Designing an antibody Fv against gacY

The target is Rho GTPase-activating protein gacY from Dictyostelium discoideum.

Target sequence: APLEDVINRPDNPGEIPVLFEKGIAYLSRRGLQVEGLFRLSGANSQIKSLRQGFDQGEDVDLEDVEDVHTVAGLLKLYLRELPSPLFPFDLYSSFIEISKGEQTKPQKVESLKLLLSLLPPANKALSKHLFKFLGKVIENSSVNKMNSVNLSIVFAPNLLKDKEGNVMDAVADAQFVNQVVQLILDNINILF

Starting Fv, with heavy chain (HC) and light chain (LC) each numbered sequentially: VH: QVQLVQSGAEVKKPGSSVKVSCKASGGTFSDYAMNWVRQAPGQGLEWIGWIIPIFGTAYYNAKFQGRVTITVDKSTTTAYMELSSLRSEDTAVYFCARGPYYDFWSGYFDYWGQGTTVTVSS VL: DIQMTQSPSSLSASVGDRVTITCKASQDISSYVAWYQQKPGKAPKFLIYAASSLQSGVPDRFSGSGSGTDFTLTISSLQPEDFATYFCQQYDSYPYTFGQGTKLEIK

Here is the predicted structure of the unmutated complex.
Amino acid sequence: APLEDVINRPDNPGEIPVLFEKGIAYLSRRGLQVEGLFRLSGANSQIKSLRQGFDQGEDVDLEDVEDVHTVAGLLKLYLRELPSPLFPFDLYSSFIEISKGEQTKPQKVESLKLLLSLLPPANKALSKHLFKFLGKVIENSSVNKMNSVNLSIVFAPNLLKDKEGNVMDAVADAQFVNQVVQLILDNINILF
Amino acid sequence: QVQLVQSGAEVKKPGSSVKVSCKASGGTFSDYAMNWVRQAPGQGLEWIGWIIPIFGTAYYNAKFQGRVTITVDKSTTTAYMELSSLRSEDTAVYFCARGPYYDFWSGYFDYWGQGTTVTVSS
Amino acid sequence: DIQMTQSPSSLSASVGDRVTITCKASQDISSYVAWYQQKPGKAPKFLIYAASSLQSGVPDRFSGSGSGTDFTLTISSLQPEDFATYFCQQYDSYPYTFGQGTKLEIK
């Protein structure tokens, strides 16, 4: 379902999907010190089952999930399966142009600030919650081993894609997609 | 075509170490998980661990933690597995096998090396 | 660790026969099973993923089914080149584990 439809459901009281709200809360308590967070996989069957529970509007309780990688996988899966990416298709080329451009890093950050202001309200809210949490993950990278480079590699393909791109274009653009996500991750306090 | 070509057979004494190489060609190297799997004579398959070259860090089956090191050299598109403190029960054929990392729900191995026989005997 | 148990350990069949090999997981793994064929002295060959999805290039006489804990590989009309040992593998969770193998002998 589109992100806007999910946040307007009666069983979703907040500004972001309840799946994300509960997942971030869980990982804030139990995941920040876990090595390989978001890089390692949880149990595929459990991730699938939890996703289905949230999709059906069930009151899913993550407290009983013992494997933090399962909850991390749930968040990645949600982003992957959005009909339109968190950073929408029509902004893809604008994000890539920032990465490819020869502007200074401060100039690129100002361009990112403007571009992020163009996100639809639901996308903007989810982005803020996600990236503020990822900032906490980076703060703990000495233990969890997930710095901004590693997180950009994991999250970039889940955050933006070219709707009309072919496989060869996607390969050629991969470094620039990773780089722009890394730049966001390096400047969370300014951008959010 | 994707090919995984492994180093040749090794005969080792107990207590020594072995390092097996696996050179990948015919596809992208950094986007796939390189796995190591062994097969003792007449036995089934046992997963040892994996490395994803773009991250450069390995993940190990707990059974082998402390004795195995998996590494990669991206410039030669070669993965390595080193097993130390060898015992006779480590006698096996050692395979490298790749699987997609970025495909959610992956964990299967679509291409395999030819295998490297390691014999541990006194 | 998730244990994968195959049945039978070996079987003999004639060309043209329908054969069925089963694999049982020690816990619910949904459909996260792959199947491999291994001929003597060779590396395993990838056949099936997601319990039932056939890899490109694999003959359609091979099929897979199952969900939860019980999984089946079927060869609908056995050919001489199908003599091999077959392995299931779960990829639900680490560590990835394999069944002990089923040796298929052609009479």

Every structure and every verdict on binding here is computed, and none comes from an experiment.

Problem: What comes of mutating HC tryptophan 50 to glutamine, HC tyrosine 59 to asparagine and LC tyrosine 94 to tryptophan?

Solution: The variant is far inferior to the starting design by the score. Both CDR-H2 rings originally rest on target Leu40, whereas HC Gln50 loses contact and HC Asn59 only grazes it. LC Trp94 still meets target Ser41, but the antibody docks differently, so no single mutation can be blamed.

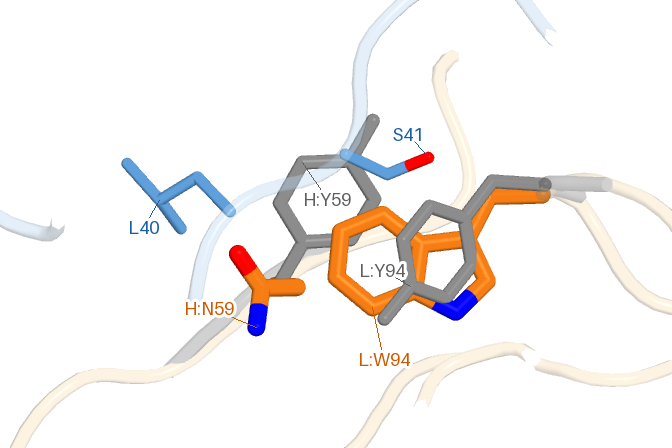
LC tyrosine 94 to tryptophan and HC tyrosine 59 to asparagine near target Leu40 and Ser41, with the old binder overlaid on the new pose, old side chains gray, new ones orange and target residues blue. The close-ups each come from a single predicted structure, whose polar contacts are dashed; the text goes by what most predictions agree on, which may be fewer bonds.

Problem: How does the starting design respond to HC tryptophan 50 to glutamine, HC tyrosine 59 to asparagine and HC tryptophan 105 to histidine?

Solution: By the score, the result is inferior. HC Trp105 in CDR-H3 lies against target Asn44, Ile47, Lys48 and Leu77, and the smaller histidine holds none of them. Packing on target Leu40 thins, and HC Tyr101 loses its hydrogen bond to the target Arg39 backbone, although HC Asp103 gains a salt bridge to target Arg80.

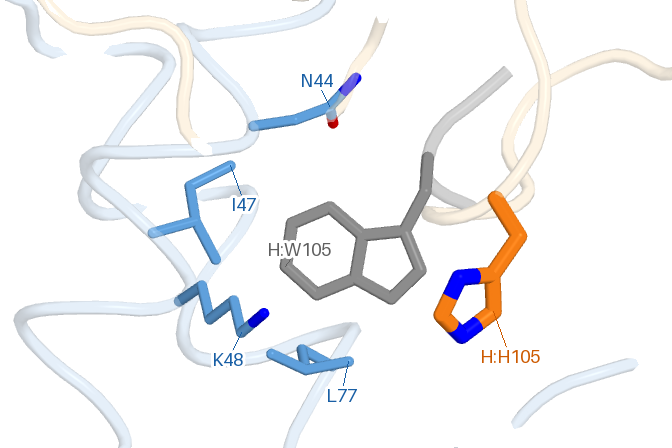
HC tryptophan 105 to histidine beside target Asn44, Ile47, Lys48 and Leu77.

Problem: What if HC tryptophan 50 to glutamine and HC tyrosine 59 to asparagine come with LC tyrosine 96 to tryptophan?

Solution: This too is inferior by the score. Neither ring at LC position 96 in CDR-L3 steadily engages the target. Both HC positions let go of target Leu40, HC Tyr101 loses its hydrogen bond, and HC Phe104 leaves target Gly73.

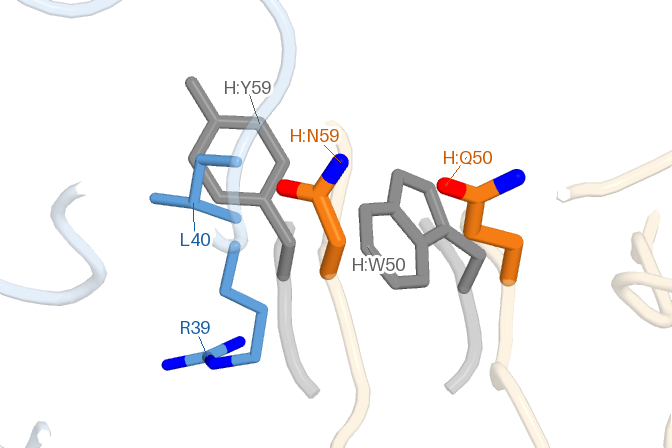
HC tyrosine 59 to asparagine and HC tryptophan 50 to glutamine near target Arg39 and Leu40.

Problem: How does HC tryptophan 50 to glutamate fare with HC tyrosine 59 to asparagine?

Solution: The pair is inferior by the score. HC Asn59 keeps contact with target Leu40, but HC Glu50 finds no partner and the HC Tyr101 bond disappears again. A carboxylate is probably a poor substitute for a ring beside leucine.

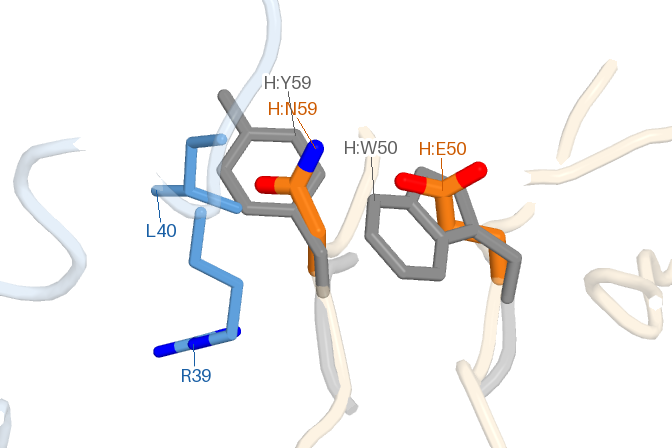
HC tyrosine 59 to asparagine and HC tryptophan 50 to glutamate near target Arg39 and Leu40.

Problem: What follows from HC tyrosine 101 to aspartate, HC tryptophan 105 to arginine and LC aspartate 92 to glutamine?

Solution: The design is far inferior by the score, and the start remains the best design so far. Two interface aromatics in CDR-H3 become charged, and CDR-L3 loses the aspartate that hydrogen-bonds to target Asn44 and Ser45. The antibody cannot be placed reliably, so its new contacts are unknown.

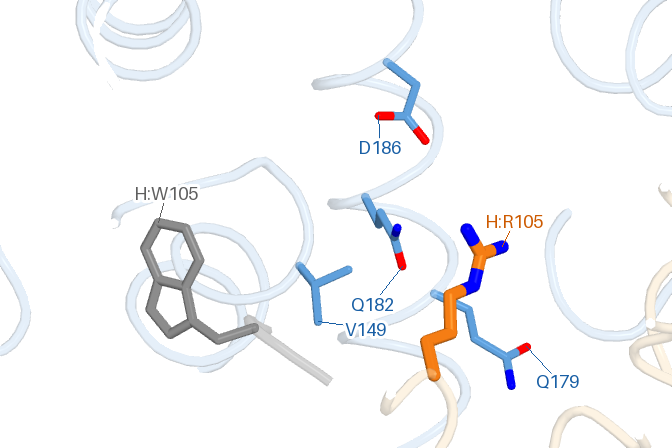
HC tryptophan 105 to arginine with target Val149, Gln179, Gln182 and Asp186, the old binder overlaid on the new pose.

Problem: What if HC tryptophan 50 to glutamine and HC tyrosine 59 to asparagine come with LC serine 30 to aspartate?

Solution: Superior by the score, this becomes the best design so far. LC Ser30 in CDR-L1 touches only target Ser45, while aspartate also forms a salt bridge with target Lys48. HC Asn59 stays on target Leu40, though HC Gln50 disengages and the HC Tyr101 bond is lost. The charge pair plausibly outweighs those losses, but it is not tested alone.

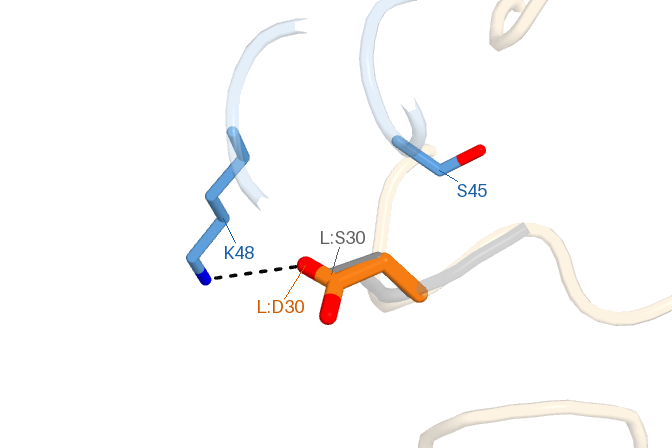
LC serine 30 to aspartate beside target Ser45 and Lys48.

Problem: On this new background, what do HC isoleucine 52 to tyrosine and LC aspartate 30 to serine do?

Solution: They leave it far inferior by the score. The salt bridge to target Lys48 goes, and HC Tyr52, replacing a residue with no lasting contact, merely brushes target Arg39. CDR-H3 also loses its packing on target Ile47 and the bond from the HC Tyr102 backbone to target Arg80.

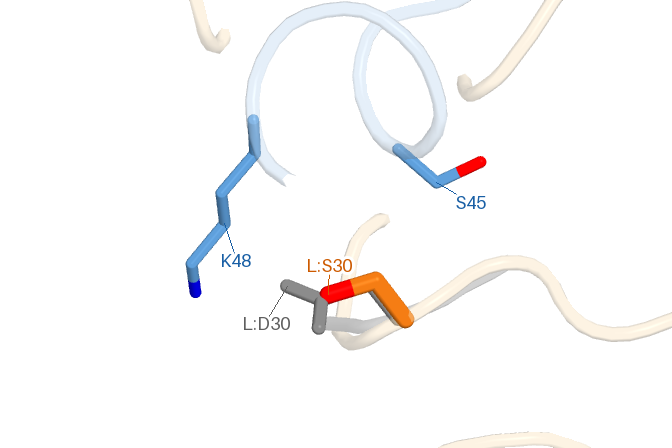
LC aspartate 30 to serine beside target Ser45 and Lys48.

Problem: What happens with HC asparagine 59 to glutamate, LC aspartate 30 to phenylalanine and LC aspartate 92 to tyrosine?

Solution: The variant is far inferior by the score, and no dependable docking emerges. The two LC aspartates had made polar contacts with target Asn44, Ser45 and Lys48. Bulky rings may suit that patch poorly, though the added charge at HC position 59, formerly against target Leu40, could also contribute.

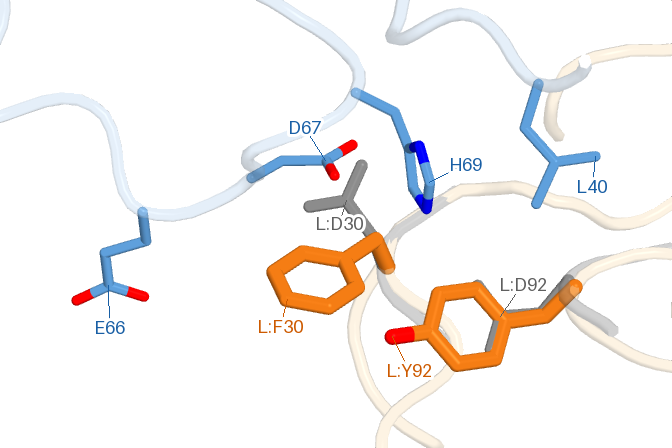
LC aspartate 92 to tyrosine and LC aspartate 30 to phenylalanine with target Leu40, Glu66, Asp67 and His69, the old binder overlaid on the new pose.

Problem: What does HC tryptophan 105 to histidine do alone?

Solution: By the score, it is far inferior. Tryptophan spans target Asn44, Ile47, Lys48 and Leu77, while histidine only skims Asn44. Neighbouring HC Phe104 slips off target Ile47 and Gly73, and new contacts with target Arg39 and Arg80 do not compensate. This isolated mutation suggests that the broad indole both covers the helical surface and steadies the loop.

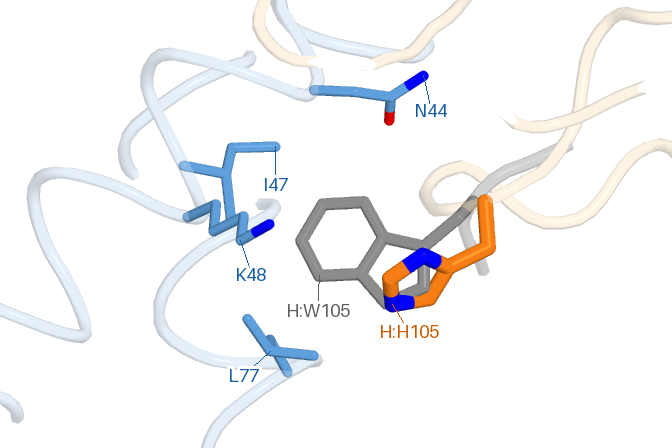
HC tryptophan 105 to histidine among target Asn44, Ile47, Lys48 and Leu77.

Problem: How do HC phenylalanine 104 to tryptophan, HC tryptophan 105 to glutamine and LC aspartate 30 to serine fare?

Solution: Together they are far inferior by the score. HC Trp104 retains target Leu77 and Arg80 but gives up Ile47, Gly73 and Lys76, and HC Gln105 holds nothing steadily. LC Ser30 offers target Lys48 a hydrogen bond in place of a salt bridge. Both the packing and the lost charge probably matter.

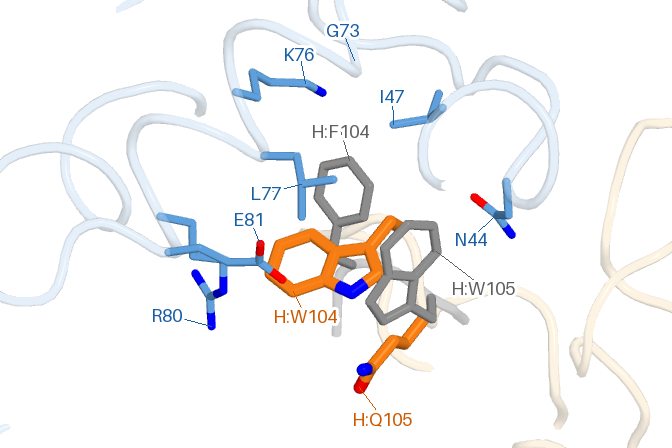
HC phenylalanine 104 to tryptophan and HC tryptophan 105 to glutamine near target Asn44, Ile47, Gly73, Lys76, Leu77 and Arg80.

Problem: What about HC tryptophan 105 to leucine, HC serine 106 to threonine and LC aspartate 30 to serine?

Solution: This combination is inferior by the score. HC Leu105 reaches only target Asn44, HC Phe104 loses some packing, and the salt bridge is gone. HC Thr106 turns a faint touch on target Asn44 into a hydrogen bond through its backbone. Leucine is hydrophobic but appears too small to replace the indole.

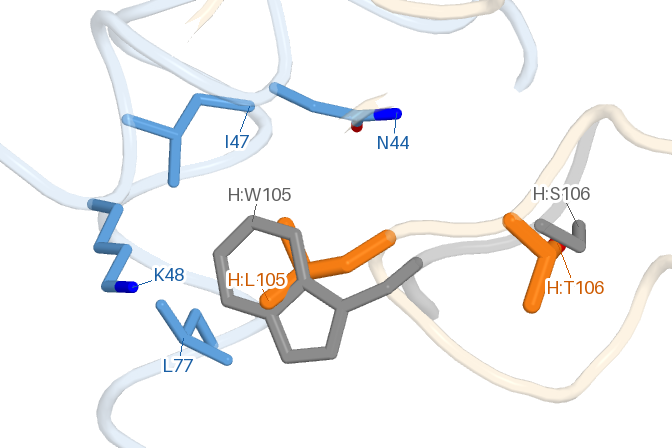
HC tryptophan 105 to leucine and HC serine 106 to threonine near target Asn44, Ile47, Lys48 and Leu77.

Problem: What follows from HC threonine 57 to glutamate and LC leucine 54 to arginine?

Solution: The pair is slightly superior by the score and is carried forward. In CDR-H2, HC Glu57 trades a hydrogen bond to target Arg39 for packing against it, and HC Tyr101 regains its bond to that residue's backbone. However, the glutamate sits near like-charged target Glu35, and LC position 54 has no steady contact before or after, so the source of the gain is unclear.

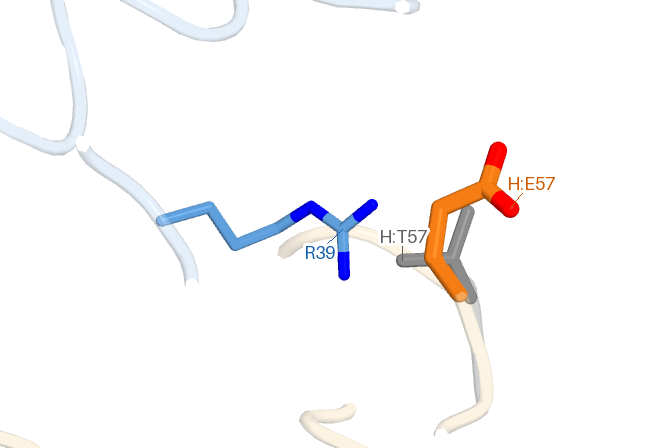
HC threonine 57 to glutamate beside target Arg39.

Problem: What comes of HC isoleucine 54 to tryptophan, HC tyrosine 102 to tryptophan and LC aspartate 92 to leucine?

Solution: The design is far inferior by the score, with a placement too uncertain to interpret. Beforehand, HC Ile54 rests on target Ile153, and HC Tyr102 meets target Arg80 and Pro157. Tryptophans may crowd those sites, and a leucine side chain cannot reproduce the hydrogen bonds of LC Asp92.

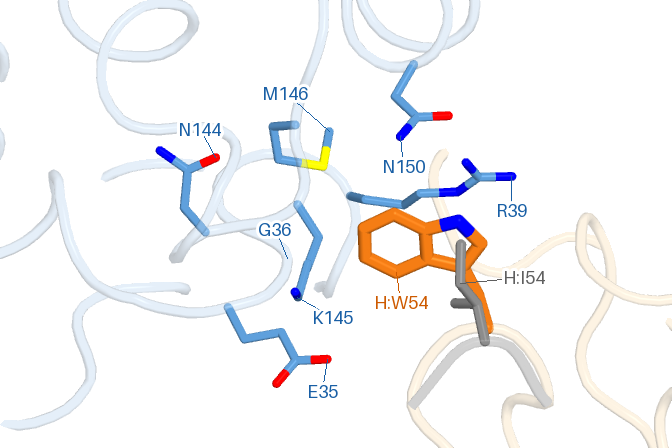
HC isoleucine 54 to tryptophan with target Glu35, Arg39, Lys145 and Asn150, the old binder overlaid on the new pose.

Problem: What do HC tyrosine 108 to proline and LC serine 31 to aspartate do?

Solution: The result is inferior by the score. Neither position steadily touches the target in either form, yet CDR-H3 contacts shift. HC Asp103 gains bonds to target Lys76, Arg80 and Asn158, while HC Tyr102 loses its backbone bond and HC Phe104 leaves target Ile47 and Gly73. Proline may reshape the loop by restricting its backbone.

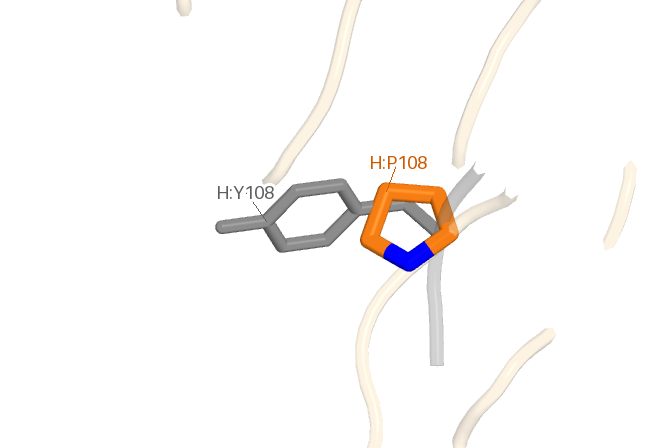
HC tyrosine 108 to proline, with no target residue near enough to draw.

Problem: How do HC glutamate 57 to threonine, LC aspartate 30 to glutamate and LC arginine 54 to leucine fare?

Solution: By the score, they are far inferior. Two mutations simply undo an earlier slight gain, which points to LC Glu30 for most of the drop. It keeps the salt bridge to target Lys48, but HC Tyr102 loses its bond to target Arg80 and HC Phe104 leaves target Ile47. The longer side chain may nudge the antibody out of register.

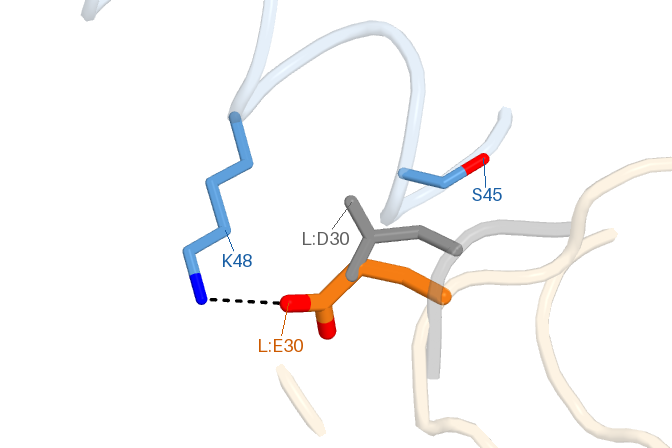
LC aspartate 30 to glutamate beside target Ser45 and Lys48.

Problem: What happens with HC aspartate 31 to tyrosine and LC serine 93 to arginine?

Solution: Slightly superior by the score, this becomes the best design so far. HC Tyr31 in CDR-H1 hydrogen-bonds to target Asn178, where aspartate had no partner. LC Arg93 in CDR-L3 stays against target Ala43 and adds a hydrogen bond to target Ser45. Longer reach at either position may explain the gain.

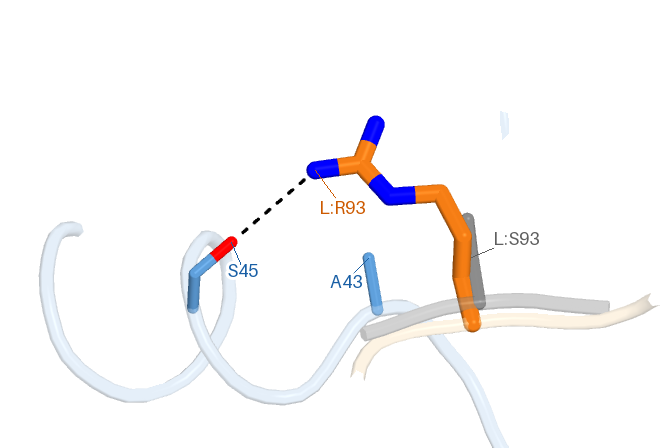
LC serine 93 to arginine beside target Ala43 and Ser45.

Problem: What about HC threonine 28 to isoleucine with HC serine 106 to threonine?

Solution: The variant is superior by the score, and both mutations are kept. HC Ile28 in CDR-H1 settles against target Val171, where threonine made no lasting contact. HC Thr106 loses serine's faint touch on target Asn44, and HC Phe104 leaves target Gly73. The new hydrophobic contact is a plausible cause, though this trial does not separate the mutations.

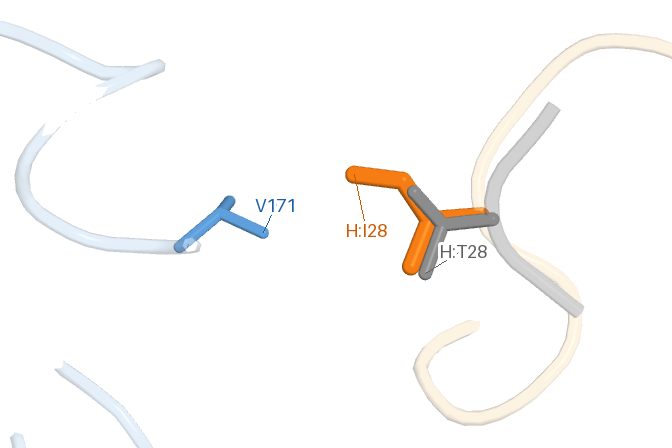
HC threonine 28 to isoleucine beside target Val171.

That design is the best overall, far superior to the start by the score. It carries HC Ile28, Tyr31, Gln50, Glu57, Asn59 and Thr106, with LC Asp30, Arg54 and Arg93.

Final sequence: VH: QVQLVQSGAEVKKPGSSVKVSCKASGGIFSYYAMNWVRQAPGQGLEWIGQIIPIFGEANYNAKFQGRVTITVDKSTTTAYMELSSLRSEDTAVYFCARGPYYDFWTGYFDYWGQGTTVTVSS VL: DIQMTQSPSSLSASVGDRVTITCKASQDIDSYVAWYQQKPGKAPKFLIYAASSRQSGVPDRFSGSGSGTDFTLTISSLQPEDFATYFCQQYDRYPYTFGQGTKLEIK

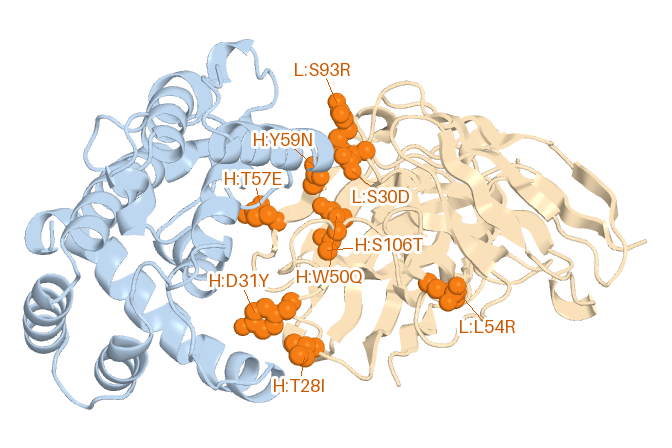
The final complex, with the target pale blue, the binder pale orange and side chains that differ from the start as orange spheres.

Against gacY, the predictions favor an aromatic CDR-H3, with HC Trp105 against target Asn44 and Leu77, and HC Phe104 against target Lys76, Leu77 and Arg80. Beside it they favor short acidic side chains: LC Asp30 paired with target Lys48, and LC Asp92 hydrogen-bonded to target Asn44 and Ser45. Hydrophobic contacts extend the modelled interface, with HC Ile54 and Phe55 around target Ile153, and HC Ile28 on target Val171.

The predictions argue against smaller or polar replacements for HC Trp105, and against neutralizing or even lengthening LC Asp30. Replacing LC Asp92 or putting proline at HC position 108 also looks unfavorable, although that evidence comes only from combined mutations.